Client: The target is a cadherin domain of human Cadherin-23: HNQPYSVRIPENTPVGTPIFIVNATDPDLGAGGSVLYSFQPPSQFFAIDSARGIVTVIRELDYETTQAYQLTVNATDQDKTRPLSTLANLAIIITDVQDMDPIF

The starting binder is this nanobody: QVQLVESGGGLVQPGGSLRLSCAASGSTFGLLLMGWYRQAPGEQRESVASMMIYGKAKYADSVKGRFTISRDNAKNTVALQMNSLKPEDTAVYYCHAERYVRGREDDYWGQGTQVTVSS

Predicted starting complex, target first:
């Protein structure tokens, strides 16, 4: 069953922060260590680790510029004779972060 | 590099409740996954509940509806509220964290806290 993945992260999430793992037990994305993960097309703001499916922030986020990213995860089975690919959607929602103001 | 310190274990009667807490300290940037495992005497350590930094909770079937995991990312803490405890919940409960930074993945374990459910 393919379910869209969704994660909400604050706009001040630092570059380098891991935010999500694409679940290897999802039957729509393949199974085991023979699957390679990628974004199709590549993202300028997020990277995915090909072996583990760990999604990491790679560029500073700005809520006023972009409030959400719709990414396509490609999971390719490494059967060299006939590689099979599965696509899944990942939505990354950026939340607004305000400086803390004194309460008077 | 990361230290995990559990608290909240103890002796409780069947049907009772306990709340476990775990605080992470040290190099806590990149704590992607935090959660709880347990191990009863003579058994393998098993996952009880886990939570990604921005994700939903995941539970073992045996504890669904009775246990609730929560996570405070600002304080790097994870808690496990255990209700309707049964004798089969008796085990040492371990805090667990997975850290992922610059392609390097590390696992950390707490020292464990004993939970005993007995009359």
């Amino acid at each position: 069953h393919n379910q869209p993945y969704s994660v909400r992260i604050p706009e001040n999430t630092p570059v380098g922060t891991p935010i999500f793992i694409v679940n290897a037990t999802d039957p729509d994305l393949g199974a085991g260590g023979s699957v390679l993960y990628s974004f199709q097309p590549p993202s300028q703001f997020f990277a995915i680790d090909s072996a583990r499916g760990i999604v990491t922030v790679i560029r500073e986020l700005d809520y006023e510029t972009t409030q959400a990213y719709q990414l396509t995860v490609n999971a390719t089975d490494q059967d060299k004779t006939r590689p099979l690919s599965t696509l899944a959607n990942l939505a990354i929602i950026i939340t607004d972060v305000q400086d803390m103001d004194p309460i008077f | 590099q990361v230290q995990l310190v559990e608290s909240g274990g103890g002796l409780v009667q069947p049907g009772g409740s306990l709340r476990l807490s775990c605080a992470a300290s040290g190099s806590t940037f990149g704590l992607l996954l935090m959660g709880w495992y347990r191990q009863a005497p003579g058994e393998q350590r098993e996952s009880v509940a886990s939570m990604m930094i921005y994700g939903k909770a995941k539970y073992a079937d045996s504890v669904k509806g009775r246990f609730t995991i929560s996570r405070d990312n600002a304080k790097n803490t994870v808690a496990l509220q255990m209700n309707s405890l049964k004798p089969e919940d008796t085990a040492v409960y371990y805090c667990h964290a997975e850290r992922y930074v610059r392609g390097r993945e590390d696992d950390y374990w707490g020292q464990g806290t004993q939970v005993t459910v007995s009359s």

Where does it sit?

Consultant: On a largely hydrophobic patch of strands and loops. Numbering each chain sequentially, in CDR1 the binder's F29 lies against target P14, G16 and T17, and its L32 against P18, I19, I21 and I54. In CDR2, M52 covers target F20 and I21, I53 meets I19, and Y54 meets I9, P10 and I19. In CDR3, Y100 rests on target P18 and I54, while E105 forms a salt bridge with target R52.

All structures and outcomes here are computed, with no experiment behind them. Each variant is compared with the parent sequence, meaning the best design so far.

Client: If we introduce L32I+Y54L, should we expect the binder to improve?

Consultant: No, expect a large decline. The model cannot place this variant reliably. One mutation moves the side-chain branch closer to the backbone beside target P18 and I19; the other removes the aromatic ring against target I9 and P10. Either could be responsible.

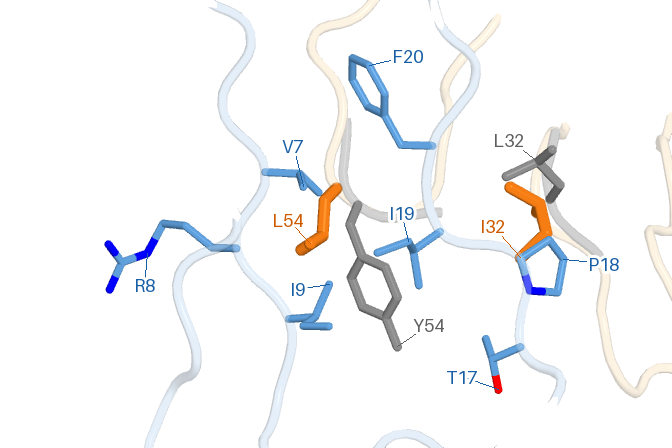
L32I+Y54L overlaid on the parent's pose near target I9, P18 and I19, with old side chains gray, new ones orange and target residues blue. Dashes in these pictures mark polar contacts in a single prediction; only those that persist from model to model count as bonds in the text.

Client: Does Y54W cost us anything in binding?

Consultant: Yes, predicted binding falls sharply, and no dependable pose remains. Tryptophan is still aromatic, but its double ring may be too large for the space tyrosine occupies against target I9, P10 and I19.

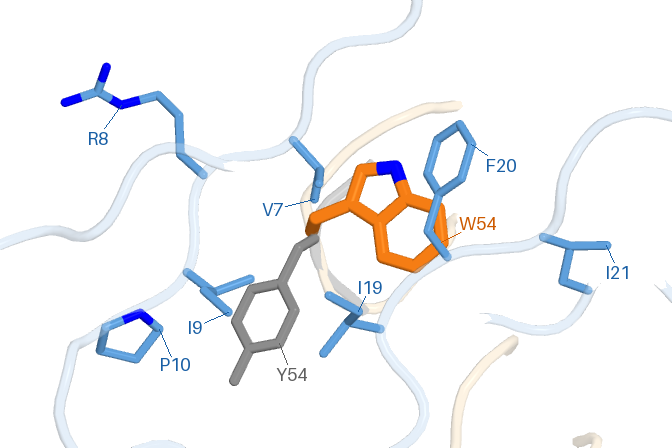
Y54W overlaid on the parent's pose near target I9, P10 and I19.

Client: Does G30M+E105L make the binder stick better?

Consultant: No, predicted binding is worse, and the placement is uncertain. Leucine cannot keep E105's salt bridge to target R52, and methionine adds bulk where glycine only grazes target P18. Their effects cannot be separated here.

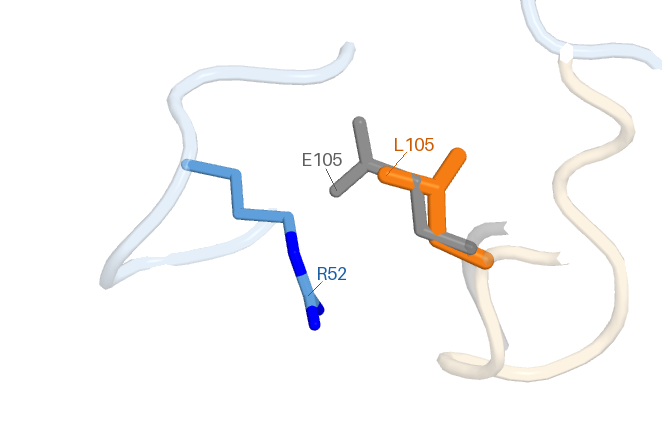
E105L beside target R52.

Client: Is G30E+I53V harmful or helpful to the complex?

Consultant: Very harmful, by prediction, with no trustworthy pose. Glutamate would bring a charge near the target's nonpolar P18, while valine shortens the side chain that leans on target I19. Both are plausible costs.

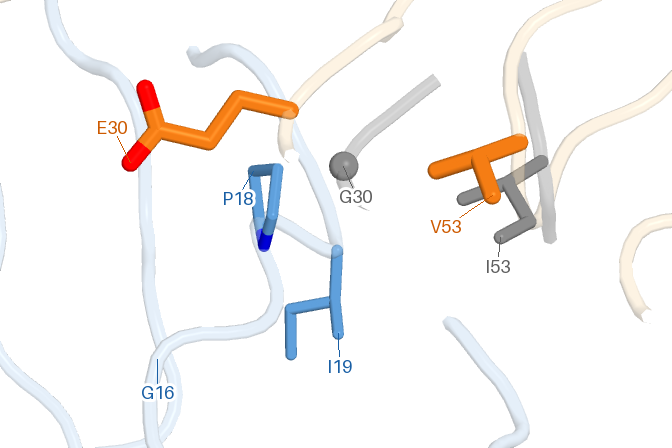
G30E+I53V near target G16, P18 and I19.

Client: How does L32F+I53T fare against the parent sequence?

Consultant: Far worse in the prediction, which finds no convincing way to dock it. Phenylalanine may crowd the spot where L32 fits among target P18, I19, I21 and I54, and threonine offers target I19 a smaller, more polar partner.

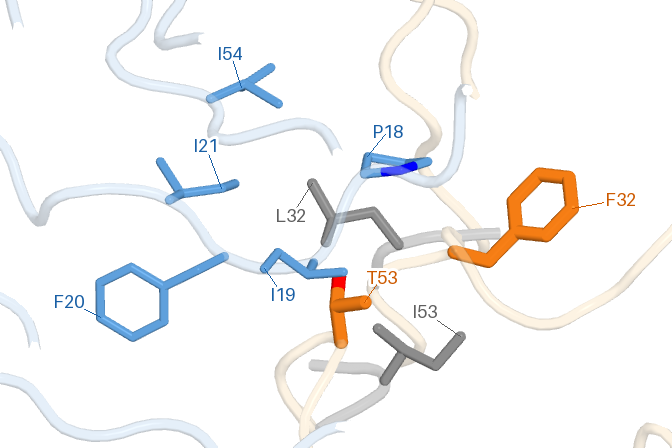
L32F+I53T overlaid on the parent's pose near target P18, I19, I21 and I54.

Client: Suppose someone swaps in F29I+Y54G. Is that an upgrade?

Consultant: No, a steep predicted downgrade, without a reliable pose. Two aromatic rings go at once: one from the target's P14 to T17 loop, the other from target I9, P10 and I19, where glycine leaves no side chain to pack.

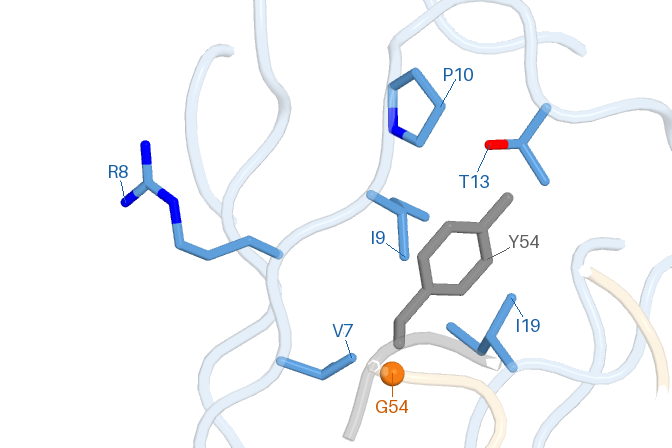
Y54G overlaid on the parent's pose near target I9, P10 and I19.

Client: Should we expect an improvement from L31F+E105L?

Consultant: No, expect a decline, with the binder's position unresolved. Its L31 has no consistent target contact to lose, whereas E105L again removes the charge facing target R52. That makes the salt bridge a suspect, though E105L never appears alone.

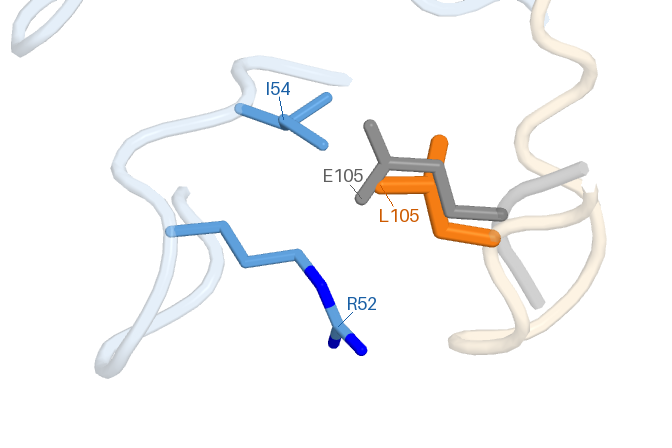
E105L near target R52 and I54.

Client: Does F29L by itself cost us anything?

Consultant: Yes, a great deal of predicted binding, and the pose becomes unreliable. Leucine is hydrophobic too, so that property seems insufficient. A flat ring probably suits target P14, G16 and T17, since glycine leaves the loop's backbone open to close packing.

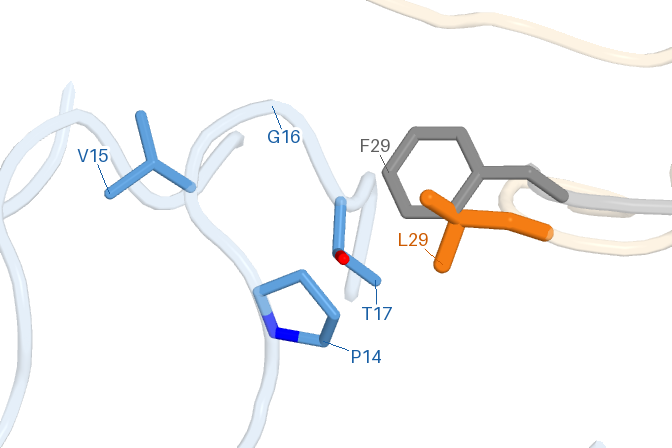
F29L beside target P14, V15, G16 and T17.

Client: Does F29I alone make it stick better?

Consultant: No, modelled binding is much worse, again without a credible pose. Like leucine, isoleucine offers no flat face to the target's P14 to T17 loop. This mutation could by itself account for the earlier F29I+Y54G result.

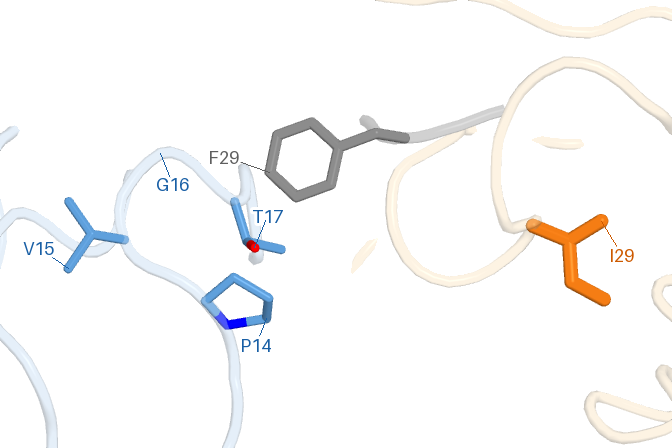
F29I overlaid on the parent's pose near target P14, G16 and T17.

Client: Is F29N+Y54F harmful or helpful?

Consultant: Harmful, as predicted, and the docking is uncertain. Asparagine puts a small polar group in place of the ring on the target's P14 loop, while Y54F removes only a hydroxyl. The other results at position 29 point toward F29N, but this pair cannot prove it.

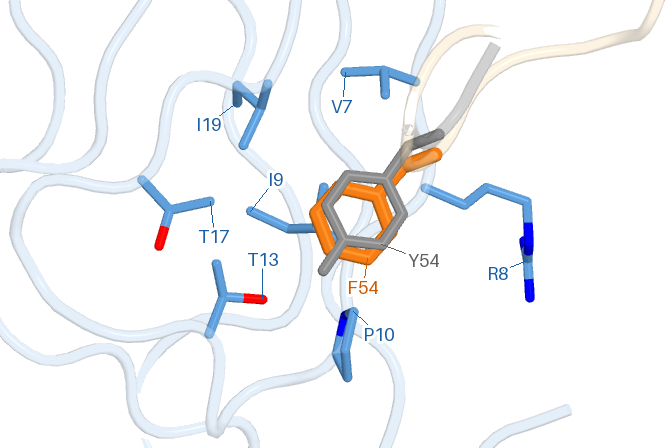
Y54F near target I9, P10, T13 and I19.

Client: How does Y54F+K56H compare with the parent sequence?

Consultant: It fares better in the prediction and becomes the new parent sequence. F54 keeps the packing on target I9, P10 and I19 and also reaches T13; a ring without a hydroxyl may suit this mostly nonpolar spot. Neither lysine nor histidine at binder position 56 contacts the target consistently here. Elsewhere, the binder's L32 picks up target F20, and its Y100 gains a hydrogen bond to target D49. The two mutations share the credit.

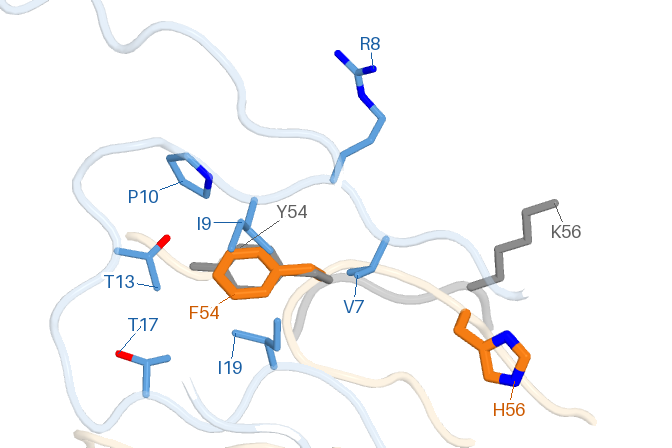
Y54F+K56H near target I9, P10, T13 and I19.

Client: Would swapping in F29Y be an upgrade?

Consultant: No, a large predicted downgrade. Where phenylalanine packs against target P14, G16 and T17, tyrosine only brushes V15, G16 and T17. The binder also loses F54's contact with target T13 and Y100's hydrogen bond to target D49. The added hydroxyl may keep the ring from seating and shift the whole binder.

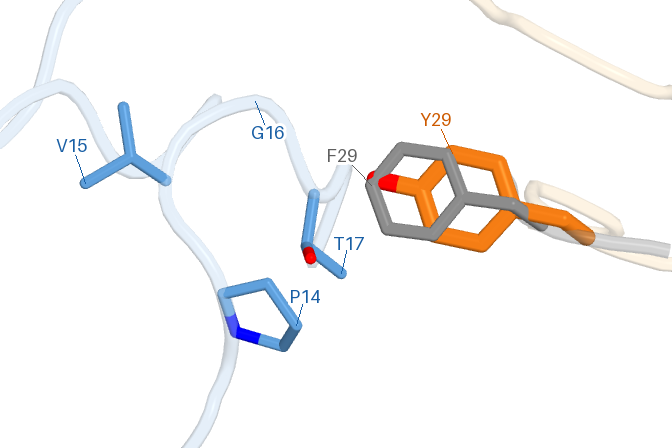
F29Y beside target P14, V15, G16 and T17.

Client: If we introduce M52Q+E105D, should the binder improve?

Consultant: Yes, improvement is expected, and both mutations carry forward. The binder's Q52 retains methionine's packing on target F20 and I21 and adds a hydrogen bond to the I21 backbone, something methionine's side chain is poorly suited to. D105, though shorter than glutamate, keeps the salt bridge to target R52. The new hydrogen bond is an attractive explanation, but neither mutation is isolated.

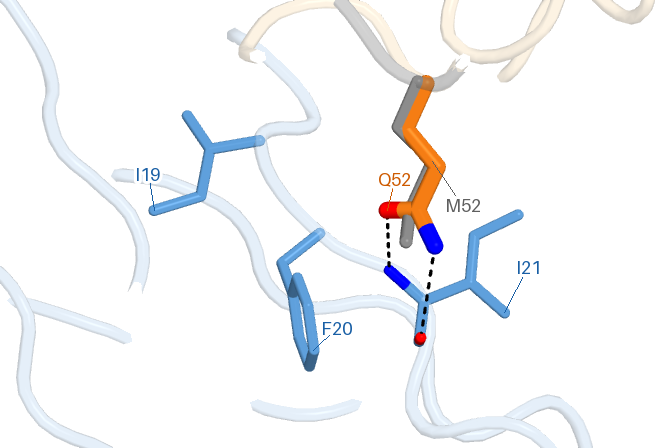
M52Q near target I19, F20 and I21.

Client: Does L32I on its own cost us anything?

Consultant: No, it gains predicted binding and joins the parent sequence. I32 keeps target P18, I19, F20 and I21 but gives up target I54. The binder's D105 now also packs against target R52, while its Q52 leaves F20. These contacts do not clearly explain the gain; isoleucine's shape may simply fit better. The result casts suspicion on Y54L in the first variant, though the parent differs.

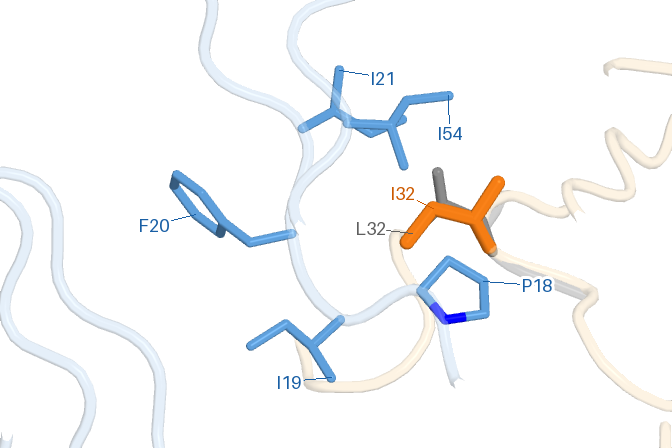
L32I among target P18, I19, F20, I21 and I54.

Client: Does I53Q make the binder stick better?

Consultant: No, predicted binding is far worse, and the model cannot settle on a pose. Glutamine replaces a hydrophobic contact on target I19 with a polar amide. That group finds a backbone partner at neighboring position 52, but may have none here.

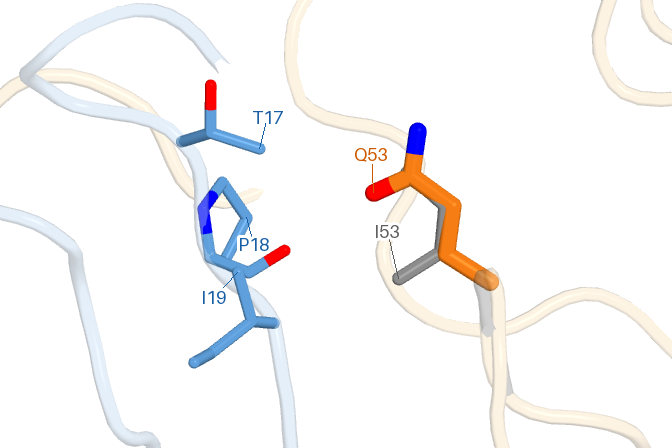
I53Q overlaid on the parent's pose near target T17, P18 and I19.

Client: Is F54Y+Y100R harmful or helpful?

Consultant: Very harmful in the model, leaving no dependable pose. F54Y restores the hydroxyl near target I9, P10 and I19. Y100R removes a ring that packs on target P18, D49, I54 and T56 and hydrogen-bonds to D49. Arginine could in principle pair with D49, but may cover the nonpolar surface poorly. Since earlier designs dock with Y54, Y100R is the likelier cause.

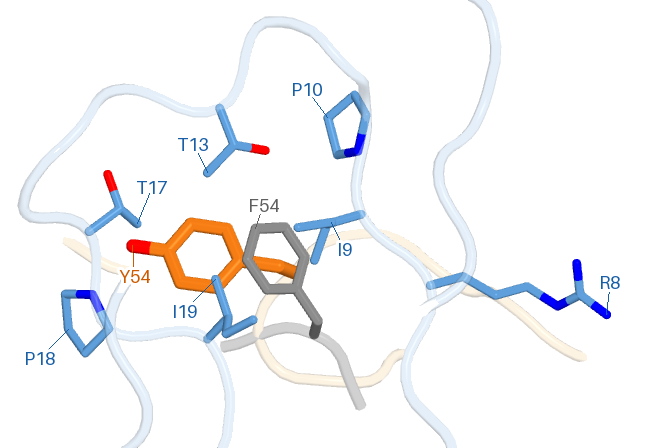
F54Y near target I9, P10 and I19.

Client: How does Q52V fare against the parent sequence?

Consultant: Far worse, by prediction. Valine still touches target I21, but its side chain cannot hydrogen-bond to that backbone. In the current parent, the binder's H56 hydrogen-bonds to the backbone of target S6 and packs on V7 and F20, and all of that disappears too. A new salt bridge from binder E98 to target R52 does not compensate. Glutamine may therefore help hold CDR2 in place.

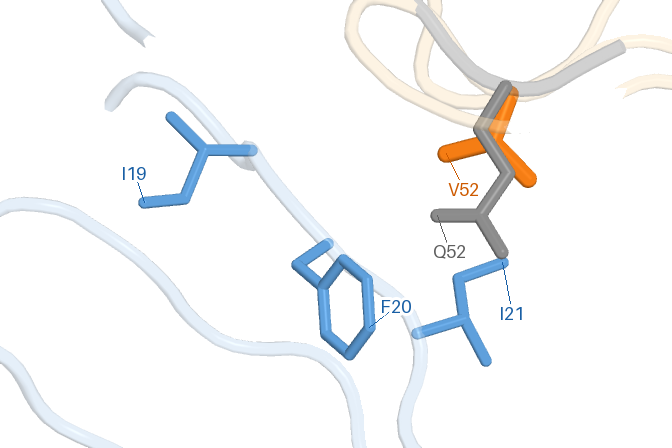
Q52V near target I19, F20 and I21.

Client: Suppose we swap in I53T+Y100F. An upgrade?

Consultant: No, a major predicted downgrade. T53 loses steady contact with target I19. F100 stays against target P18, D49 and I54, but no longer reaches T56 and lacks the hydroxyl that bonds to D49. Binder E98 again pairs with target R52 without rescuing the variant. Either loss could drive the result.

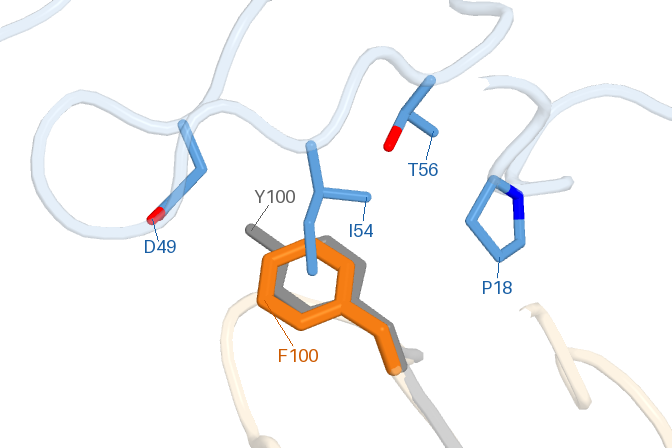
Y100F near target P18, D49, I54 and T56.

Client: Should we expect G30L+K58T to improve the binder?

Consultant: No, expect a large decline. L30 packs on target T17 and P18, where glycine only grazes P18, but the binder's F29 loses its hold on P14, G16 and T17. Leucine seems to displace its neighbor. T58 also drops lysine's faint contact with target N23, so it may contribute.

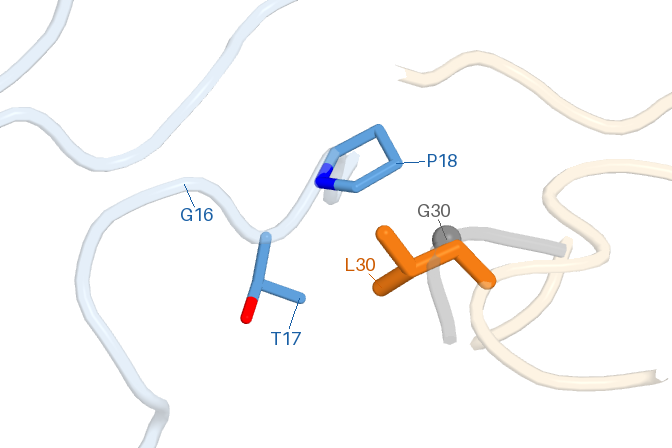
G30L beside target G16, T17 and P18.

Client: Which design comes out best overall?

Consultant: The one carrying L32I+M52Q+Y54F+K56H+E105D. It has a confidently modelled interface and is predicted to bind far better than the start.

Its sequence is: QVQLVESGGGLVQPGGSLRLSCAASGSTFGLILMGWYRQAPGEQRESVASMQIFGHAKYADSVKGRFTISRDNAKNTVALQMNSLKPEDTAVYYCHAERYVRGRDDDYWGQGTQVTVSS

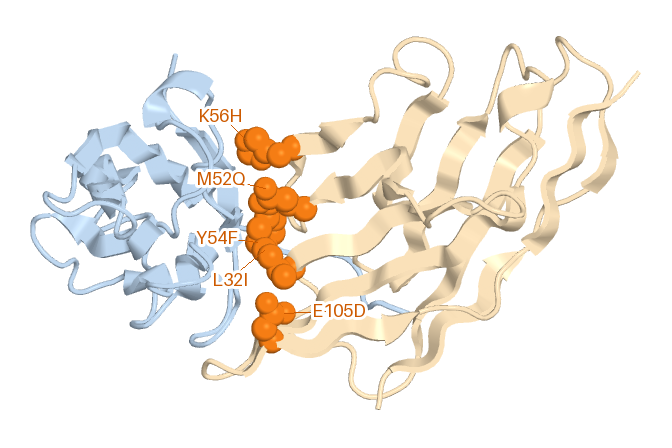
The final complex, with the target pale blue, the binder pale orange and side chains that differ from the start as orange spheres.

Client: So what does this target want from a binder?

Consultant: The predictions favor closely fitted hydrophobic side chains with a few well-placed polar ones. They favor binder F29 on the target's P14 to T17 loop, I32 across target P18 to I21, I53 on target I19, and F54 against target I9, P10 and I19. The binder's unchanged L33 adds packing on target I21.

For polar contacts, they favor binder Q52 bonding to the target's I21 backbone, H56 bonding to its S6 backbone, Y100 offering both a ring and a hydroxyl for target D49, and an acid at 105 facing target R52. The evidence for positions 56, 100 and 105 comes only from paired mutations.

They argue against replacing the binder's F29, even with tyrosine, and against tryptophan at 54, glutamine at 53 or valine at 52. More tentatively, they disfavor any side chain in place of G30, a smaller residue at 53, loss of the ring at 54 or loss of the charge at 105. A new contact seems to be worth little here if it unseats an existing one.